A binder for this site has to cover exposed nonpolar side chains on several helices while accommodating the charged and polar groups around them, which are costly to strip of water unless they find new partners. The target is a tetracyclin repressor-like C-terminal domain-containing protein from Janthinobacterium sp. AD80, and the binder is a helical minibinder of 94 residues. All structures and effects here come from comparing computer predictions of the interface, not from measurement.

Target sequence: MAKIIQLCVAKAMTTRATQAHAIPRKEDMFFDREEEGRTLLRAALRQRDPAISPVETLRLLAHRLVADDSPYISFSAAGQGFIATVEESAALKARARAIRDELVEVVAQTLTESTGRESGDPLAHLAASLLLATWSVALIEAHRAFRQHGDAQRARAGFLALVDQGHTGLNAALTGTPYA

Starting binder: SERRRRRRRLRRVKRRLRRFLEREIRRFRRRRDEESEETVEFLEDALEELEKIDIDDLEKAYKELVQLVAAVIAYEILRGSMPSAELMSILNAL

Predicted starting complex, target first:
Amino acid sequence: MAKIIQLCVAKAMTTRATQAHAIPRKEDMFFDREEEGRTLLRAALRQRDPAISPVETLRLLAHRLVADDSPYISFSAAGQGFIATVEESAALKARARAIRDELVEVVAQTLTESTGRESGDPLAHLAASLLLATWSVALIEAHRAFRQHGDAQRARAGFLALVDQGHTGLNAALTGTPYA
Amino acid sequence: SERRRRRRRLRRVKRRLRRFLEREIRRFRRRRDEESEETVEFLEDALEELEKIDIDDLEKAYKELVQLVAAVIAYEILRGSMPSAELMSILNAL
Repeated sequence: MAKIIQLCVAKAMTTRATQAHAIPRKEDMFFDREEEGRTLLRAALRQRDPAISPVETLRLLAHRLVADDSPYISFSAAGQGFIATVEESAALKARARAIRDELVEVVAQTLTESTGRESGDPLAHLAASLLLATWSVALIEAHRAFRQHGDAQRARAGFLALVDQGHTGLNAALTGTPYA
Repeated sequence: SERRRRRRRLRRVKRRLRRFLEREIRRFRRRRDEESEETVEFLEDALEELEKIDIDDLEKAYKELVQLVAAVIAYEILRGSMPSAELMSILNAL
């Protein structure tokens, strides 16, 4: 079975070399027609209560995703083998970083749309970058801690604690903007 | 009956993964570019490996299903896609 993972990497590396010179990818090249993660973040901001800031709206989304047992924020023994594989592979880590960068662009664009600001507002990019860094660190740390203690509820609480702490920083950094 | 519950769970996981792979194979076959053809080859290889998994050997089937689901998710990431919510759900159901 480790042989299947090695074959997967080899096939993907061949495709990656070809893609280095390819035309920009269309959304329908993704495995889902519309990636659920992009849809969740975009929808939350588009449906935002105007009385609640965009940064706070996304903090509340993180809490809702945990309460709803989102498959993206779940902790299991089966999942840990996969997480460890990603953490030990330079190729998988590089692609995961690229995916996060694409999410930053989606969030930044949606932030400007949600607040009536011009596209390319550097404060929207700052907000999106800090947000995705916060959630990425919180998720990575929660998986690392779960590997140590094996308690899914404790891992969920740890994820939300770091999200909340990071969002305190986001609010401070974005004070006086329409994003906080 | 603990063994029987495990077998039902693994059979359900196998069925969910088969449906996912078959759906994605059909979707990518409708495209006629080089990247889609390579993706179909990978997905067909994954489906072939899935059909070899013997649910009656519960411990071995569990390990093979975990690794196969993980391989498909890893392939998604290497292609630059977020992991599919369905695949993450299947992994967590194991």

Mutations are always in the binder. Each variant is built from and compared with the template, the best design so far, which is initially the starting binder.

E64Q+R79F is expected to reduce affinity greatly. In the template, binder Glu64 rests against target Met1, and binder Arg79 grazes target Arg25. The variant cannot be placed reliably on the target, so there are no new contacts to interpret, and neither mutation can be blamed alone.

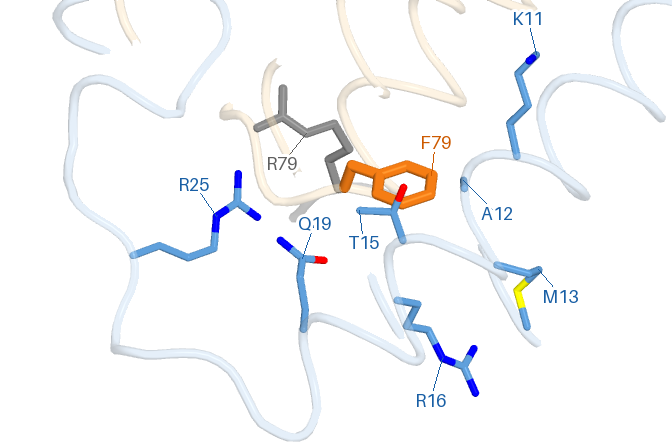
R79F, with the variant overlaid on the template's pose, near target Ala12, Arg16, Gln19 and Arg25; in close-ups the old side chain is gray, the new one orange and target residues blue. The close-ups each come from a single predicted structure, whose polar contacts are dashed; the text follows the consensus of the predictions, so the two can differ.

R27A leaves predicted binding about the same. Arg27, in binder helix 1, only brushes target Phe31, Asp32 and Arg33, and alanine makes no lasting contact. Binder Glu64 also leaves target Met1. These contacts appear to contribute little, and the template stays.

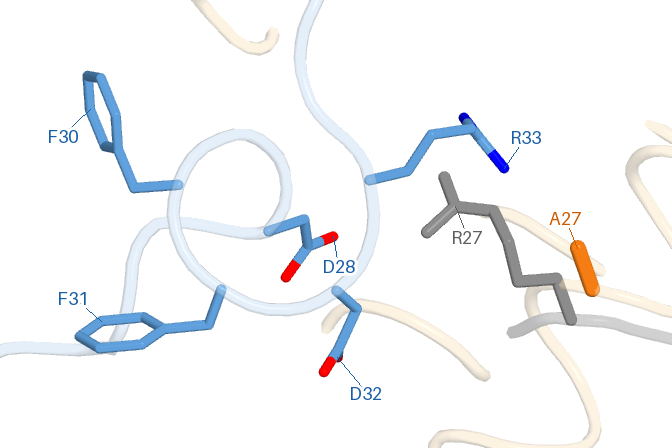
R27A beside target Phe31, Asp32 and Arg33.

With Y62F, predicted binding is weaker. Binder Tyr62 just reaches target Ala78, whereas phenylalanine has no stable partner. Elsewhere, binder Ala71 loses target Ile5 and binder Met82 loses its packing and backbone hydrogen bond with target Glu35, although binder Asn92 gains a hydrogen bond to target Ser74. Removing the hydroxyl may act indirectly, by changing how the binder sits. Tyrosine is retained.

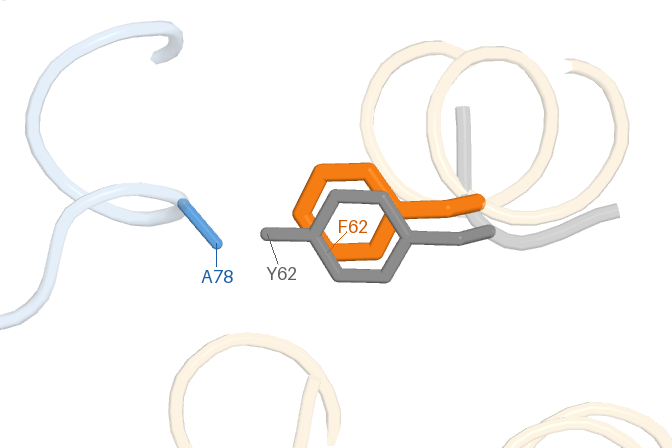
Y62F near target Ala78.

I77W gives a far poorer predicted binder and is discarded. Binder Ile77 nestles among target Phe82, Leu92, Arg95 and Ile99, while the tryptophan variant has no dependable binding geometry. A likely reason is that this largely nonpolar pocket accepts a compact branched side chain but lacks room for an indole ring.

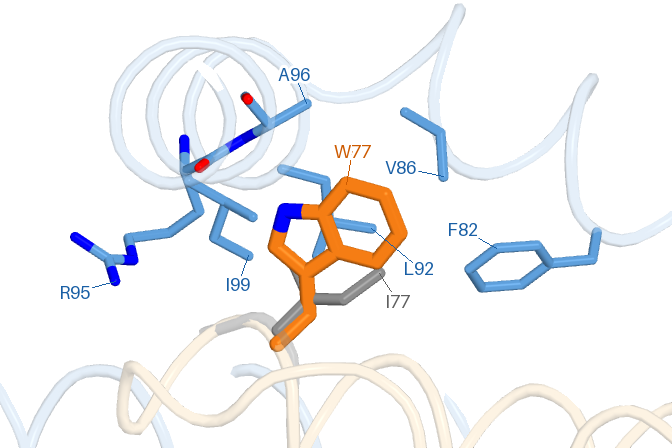
I77W among target Phe82, Leu92, Arg95 and Ile99.

I73G+Y75H is expected to enhance affinity. Binder Ile73 lay against target Phe82, and binder Tyr75 against target Cys8 and Ala12; glycine now only skims Phe82, and histidine Cys8. Meanwhile binder Pro83 and Met88 close onto target Phe82 and binder Leu68 reaches target Met1, though binder Phe42 loses target Lys11. Smaller residues on helix 3 may let neighboring parts of the binder settle closer. The two effects cannot be separated, and both mutations enter the template.

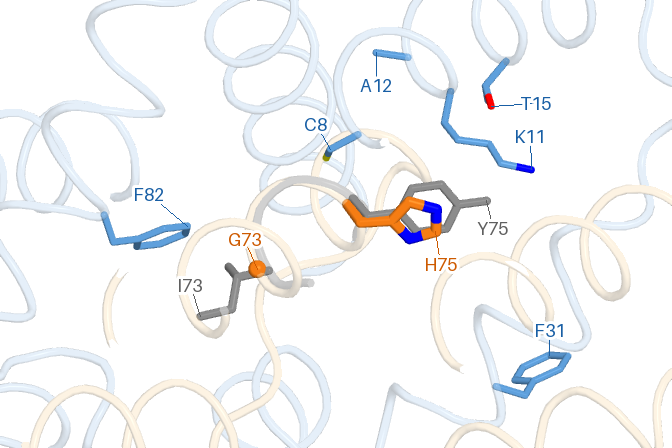
I73G+Y75H with target Cys8, Ala12 and Phe82.

Predicted binding is much weaker with G80D. Gly80, in the binder loop after helix 3, lightly touches target Arg38, Arg95, Ile99 and Glu102, and no trustworthy complex emerges with aspartate. Despite the nearby arginines, there may be no space for a carboxylate, or the loop may need backbone angles that favor glycine. The template keeps Gly80.

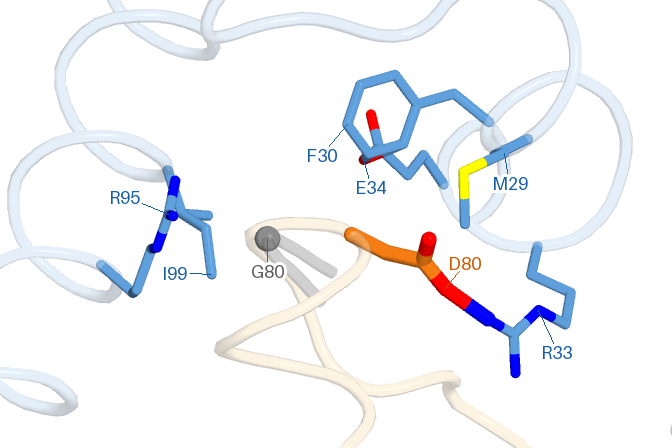
G80D near target Arg33, Arg95 and Ile99.

L68A makes no appreciable difference to predicted affinity and is not adopted. Binder Leu68 spans target Met1 and Ile4, and alanine keeps only Met1. The packing against Ile4 therefore seems dispensable at this position.

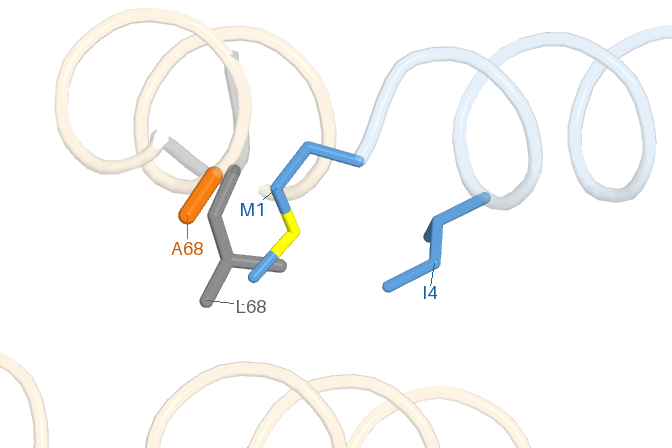
L68A beside target Met1 and Ile4.

E64K is neither a better nor a poorer predicted binder. Lysine lies against target Met1 just as glutamate did, suggesting that charge matters little here, and the template is unchanged. This tolerance casts suspicion on R79F in the earlier pair, although that mutation is not tested alone.

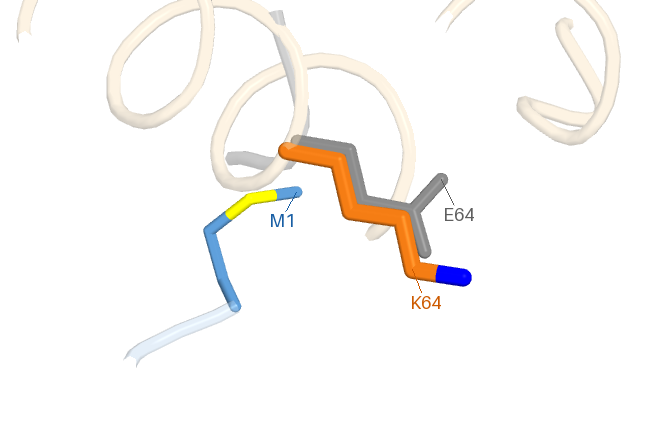
E64K next to target Met1.

For F42I, predicted binding holds level. Phe42, in binder helix 2, contacts target Cys8, and isoleucine contacts both Cys8 and Lys11. An aliphatic side chain apparently serves as well as the ring, but the extra contact brings no clear benefit, so phenylalanine stays.

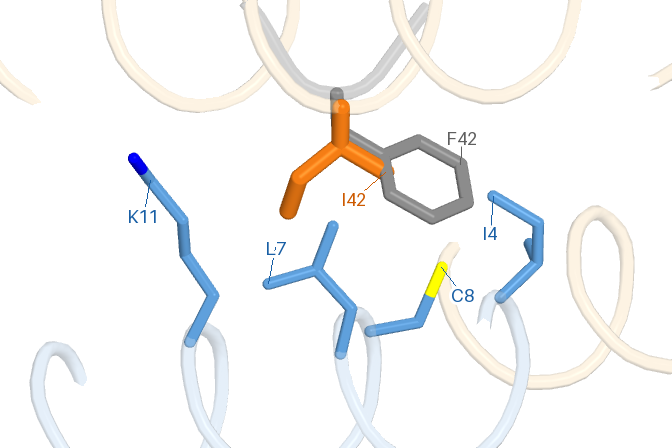
F42I with target Ile4, Cys8 and Lys11.

I55V+S81R is expected to leave affinity essentially unchanged. Neither isoleucine nor valine at binder position 55 engages the target consistently. Binder Ser81 grazes target Ile99, whereas arginine leans on target Glu35, and binder Leu78 adds a contact with target Cys8. Bringing opposite charges together need not pay, since both may already be well hydrated. Neither mutation is kept.

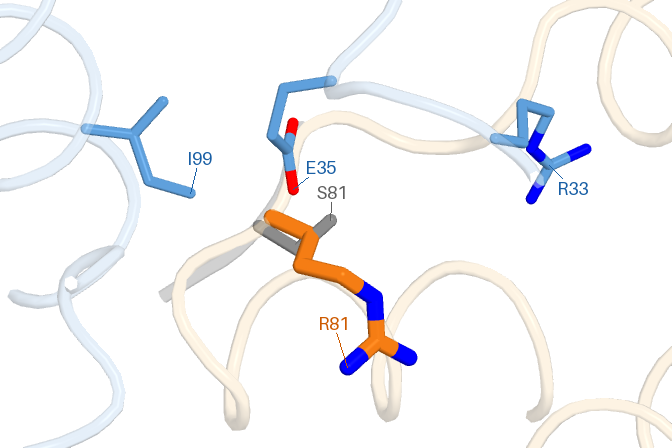
S81R near target Arg33, Glu35 and Ile99.

A70L+L91Q yields a poorer predicted binder. Leucine at binder position 70 keeps target Phe82 and adds Thr85, but glutamine at 91 loses Phe82 while retaining target Ala78 and Gly79. Binder Arg31 gains target Phe30, yet binder Val66 and Leu68 lose target Ala78 and Met1, respectively, and the backbone hydrogen bond from binder Ala85 to target Tyr72 disappears. A polar amide may suit this nonpolar patch badly, or the larger residue at 70 may wedge the surfaces apart. The pair is set aside with the cause unresolved.

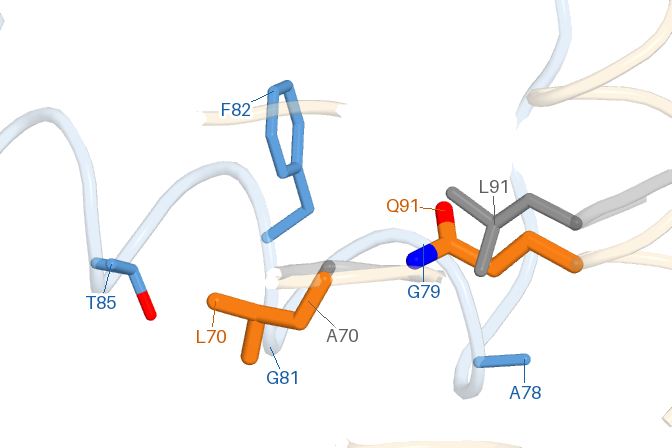
A70L+L91Q against target Ala78, Gly79, Phe82 and Thr85.

With D33Q+E35D, predicted binding stays much as it was. Glutamine at binder position 33 reaches target Phe31, where aspartate had no regular partner, while shortening binder Glu35 removes its hydrogen bond to target Gln19 and leaves only glancing contacts. Binder Glu38 and Leu78 pick up target Lys11 and Cys8, respectively. The gains and losses may cancel or may all be minor, and the template stands.

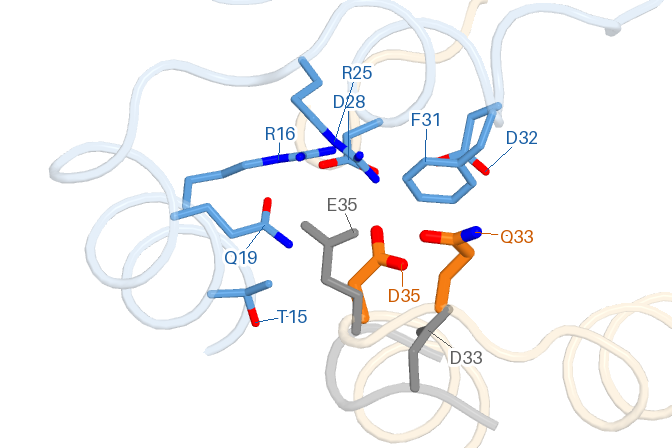
D33Q+E35D near target Thr15, Gln19 and Phe31.

Predicted binding is stronger with A70T. Threonine preserves alanine's contact with target Phe82 and extends to target Thr85, although binder Asn92 loses its hydrogen bond to the backbone of target Pro71. A small branched side chain plausibly fills spare room without crowding. Leucine also reached Thr85, so that contact alone does not guarantee a gain, but L91Q clouds the comparison. A70T joins the template.

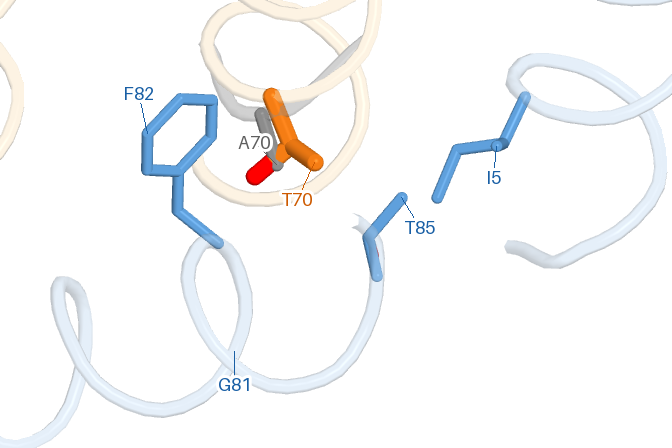
A70T beside target Ile5, Phe82 and Thr85.

S81A has little effect on expected affinity. In the current template, binder Ser81 forms a hydrogen bond with target Glu35, whereas alanine merely brushes target Glu35 and Ile99. Binder Asp45 also loses its salt bridge to target Lys11, and binder Phe42 gains target Ile4. These polar interactions may be worth little more than the bonds to water they replace. Serine remains.

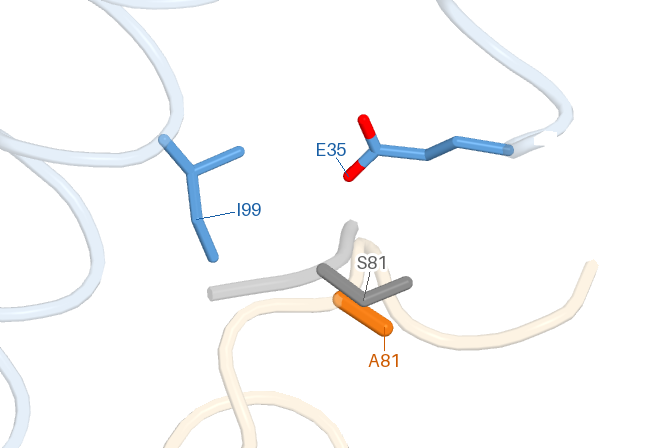
S81A with target Glu35 and Ile99.

S81R+M82F is a comparable predicted binder to the template. Arginine gives up the hydrogen bond to target Glu35 and only skims target Ile99. Phenylalanine keeps methionine's contacts with target Gly37, Tyr72 and Leu103 but loses both packing and a backbone hydrogen bond with Glu35. Binder Pro83 leaves target Phe82, while binder Asn92 regains the backbone of target Pro71 and meets target Ser74. The changes may offset one another, and the pair is not carried forward.

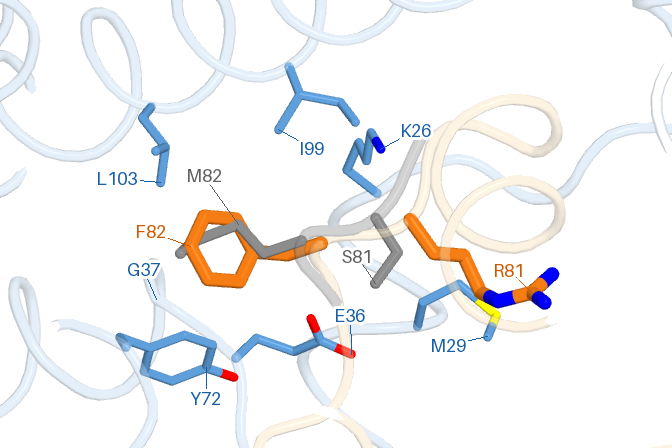
S81R+M82F near target Gly37, Tyr72, Ile99 and Leu103.

The best design overall carries A70T+I73G+Y75H, all in binder helix 3. It is a far better predicted binder than the starting design, and its interface is modelled with confidence.

Final binder: SERRRRRRRLRRVKRRLRRFLEREIRRFRRRRDEESEETVEFLEDALEELEKIDIDDLEKAYKELVQLVTAVGAHEILRGSMPSAELMSILNAL

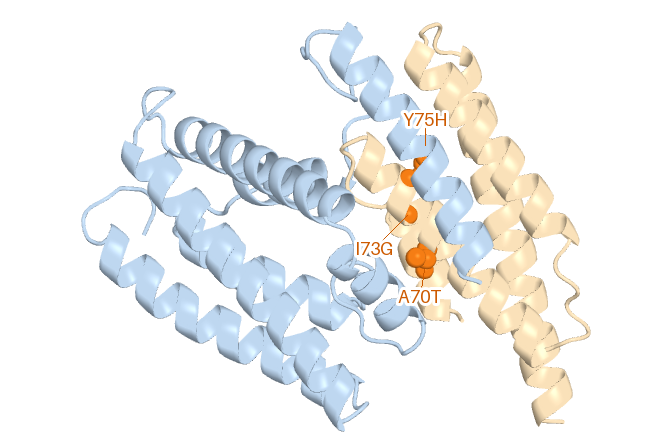
The whole final complex, with the target pale blue, the binder pale orange and the side chains that differ from the start as orange spheres.

The predictions favor a closely fitted, mostly nonpolar core around target Phe82 and Leu92. Binder Thr70, Ile77, Pro83, Met88 and Leu91 surround Phe82, while binder Ala74, Ile77 and Leu78 cover Leu92. The preferred side chains are small and branched at binder position 70, compact and aliphatic at 77, and probably nonpolar at 91, with glycine at 73 and histidine at 75 favored as a pair. The binder's following loop and helix 4 hold target Tyr72 through backbone hydrogen bonds from Pro83 and Ala85, supported by a large hydrophobic residue at 82.

The predictions also favor keeping binder Tyr62 and Gly80, slight as their contacts are, whereas binder positions 27, 42, 64, 68 and 81 tolerate the replacements tried without clear gain. What they argue against is a bulky ring at 77, aspartate at 80, loss of the hydroxyl at 62, and the combinations E64Q+R79F and A70L+L91Q.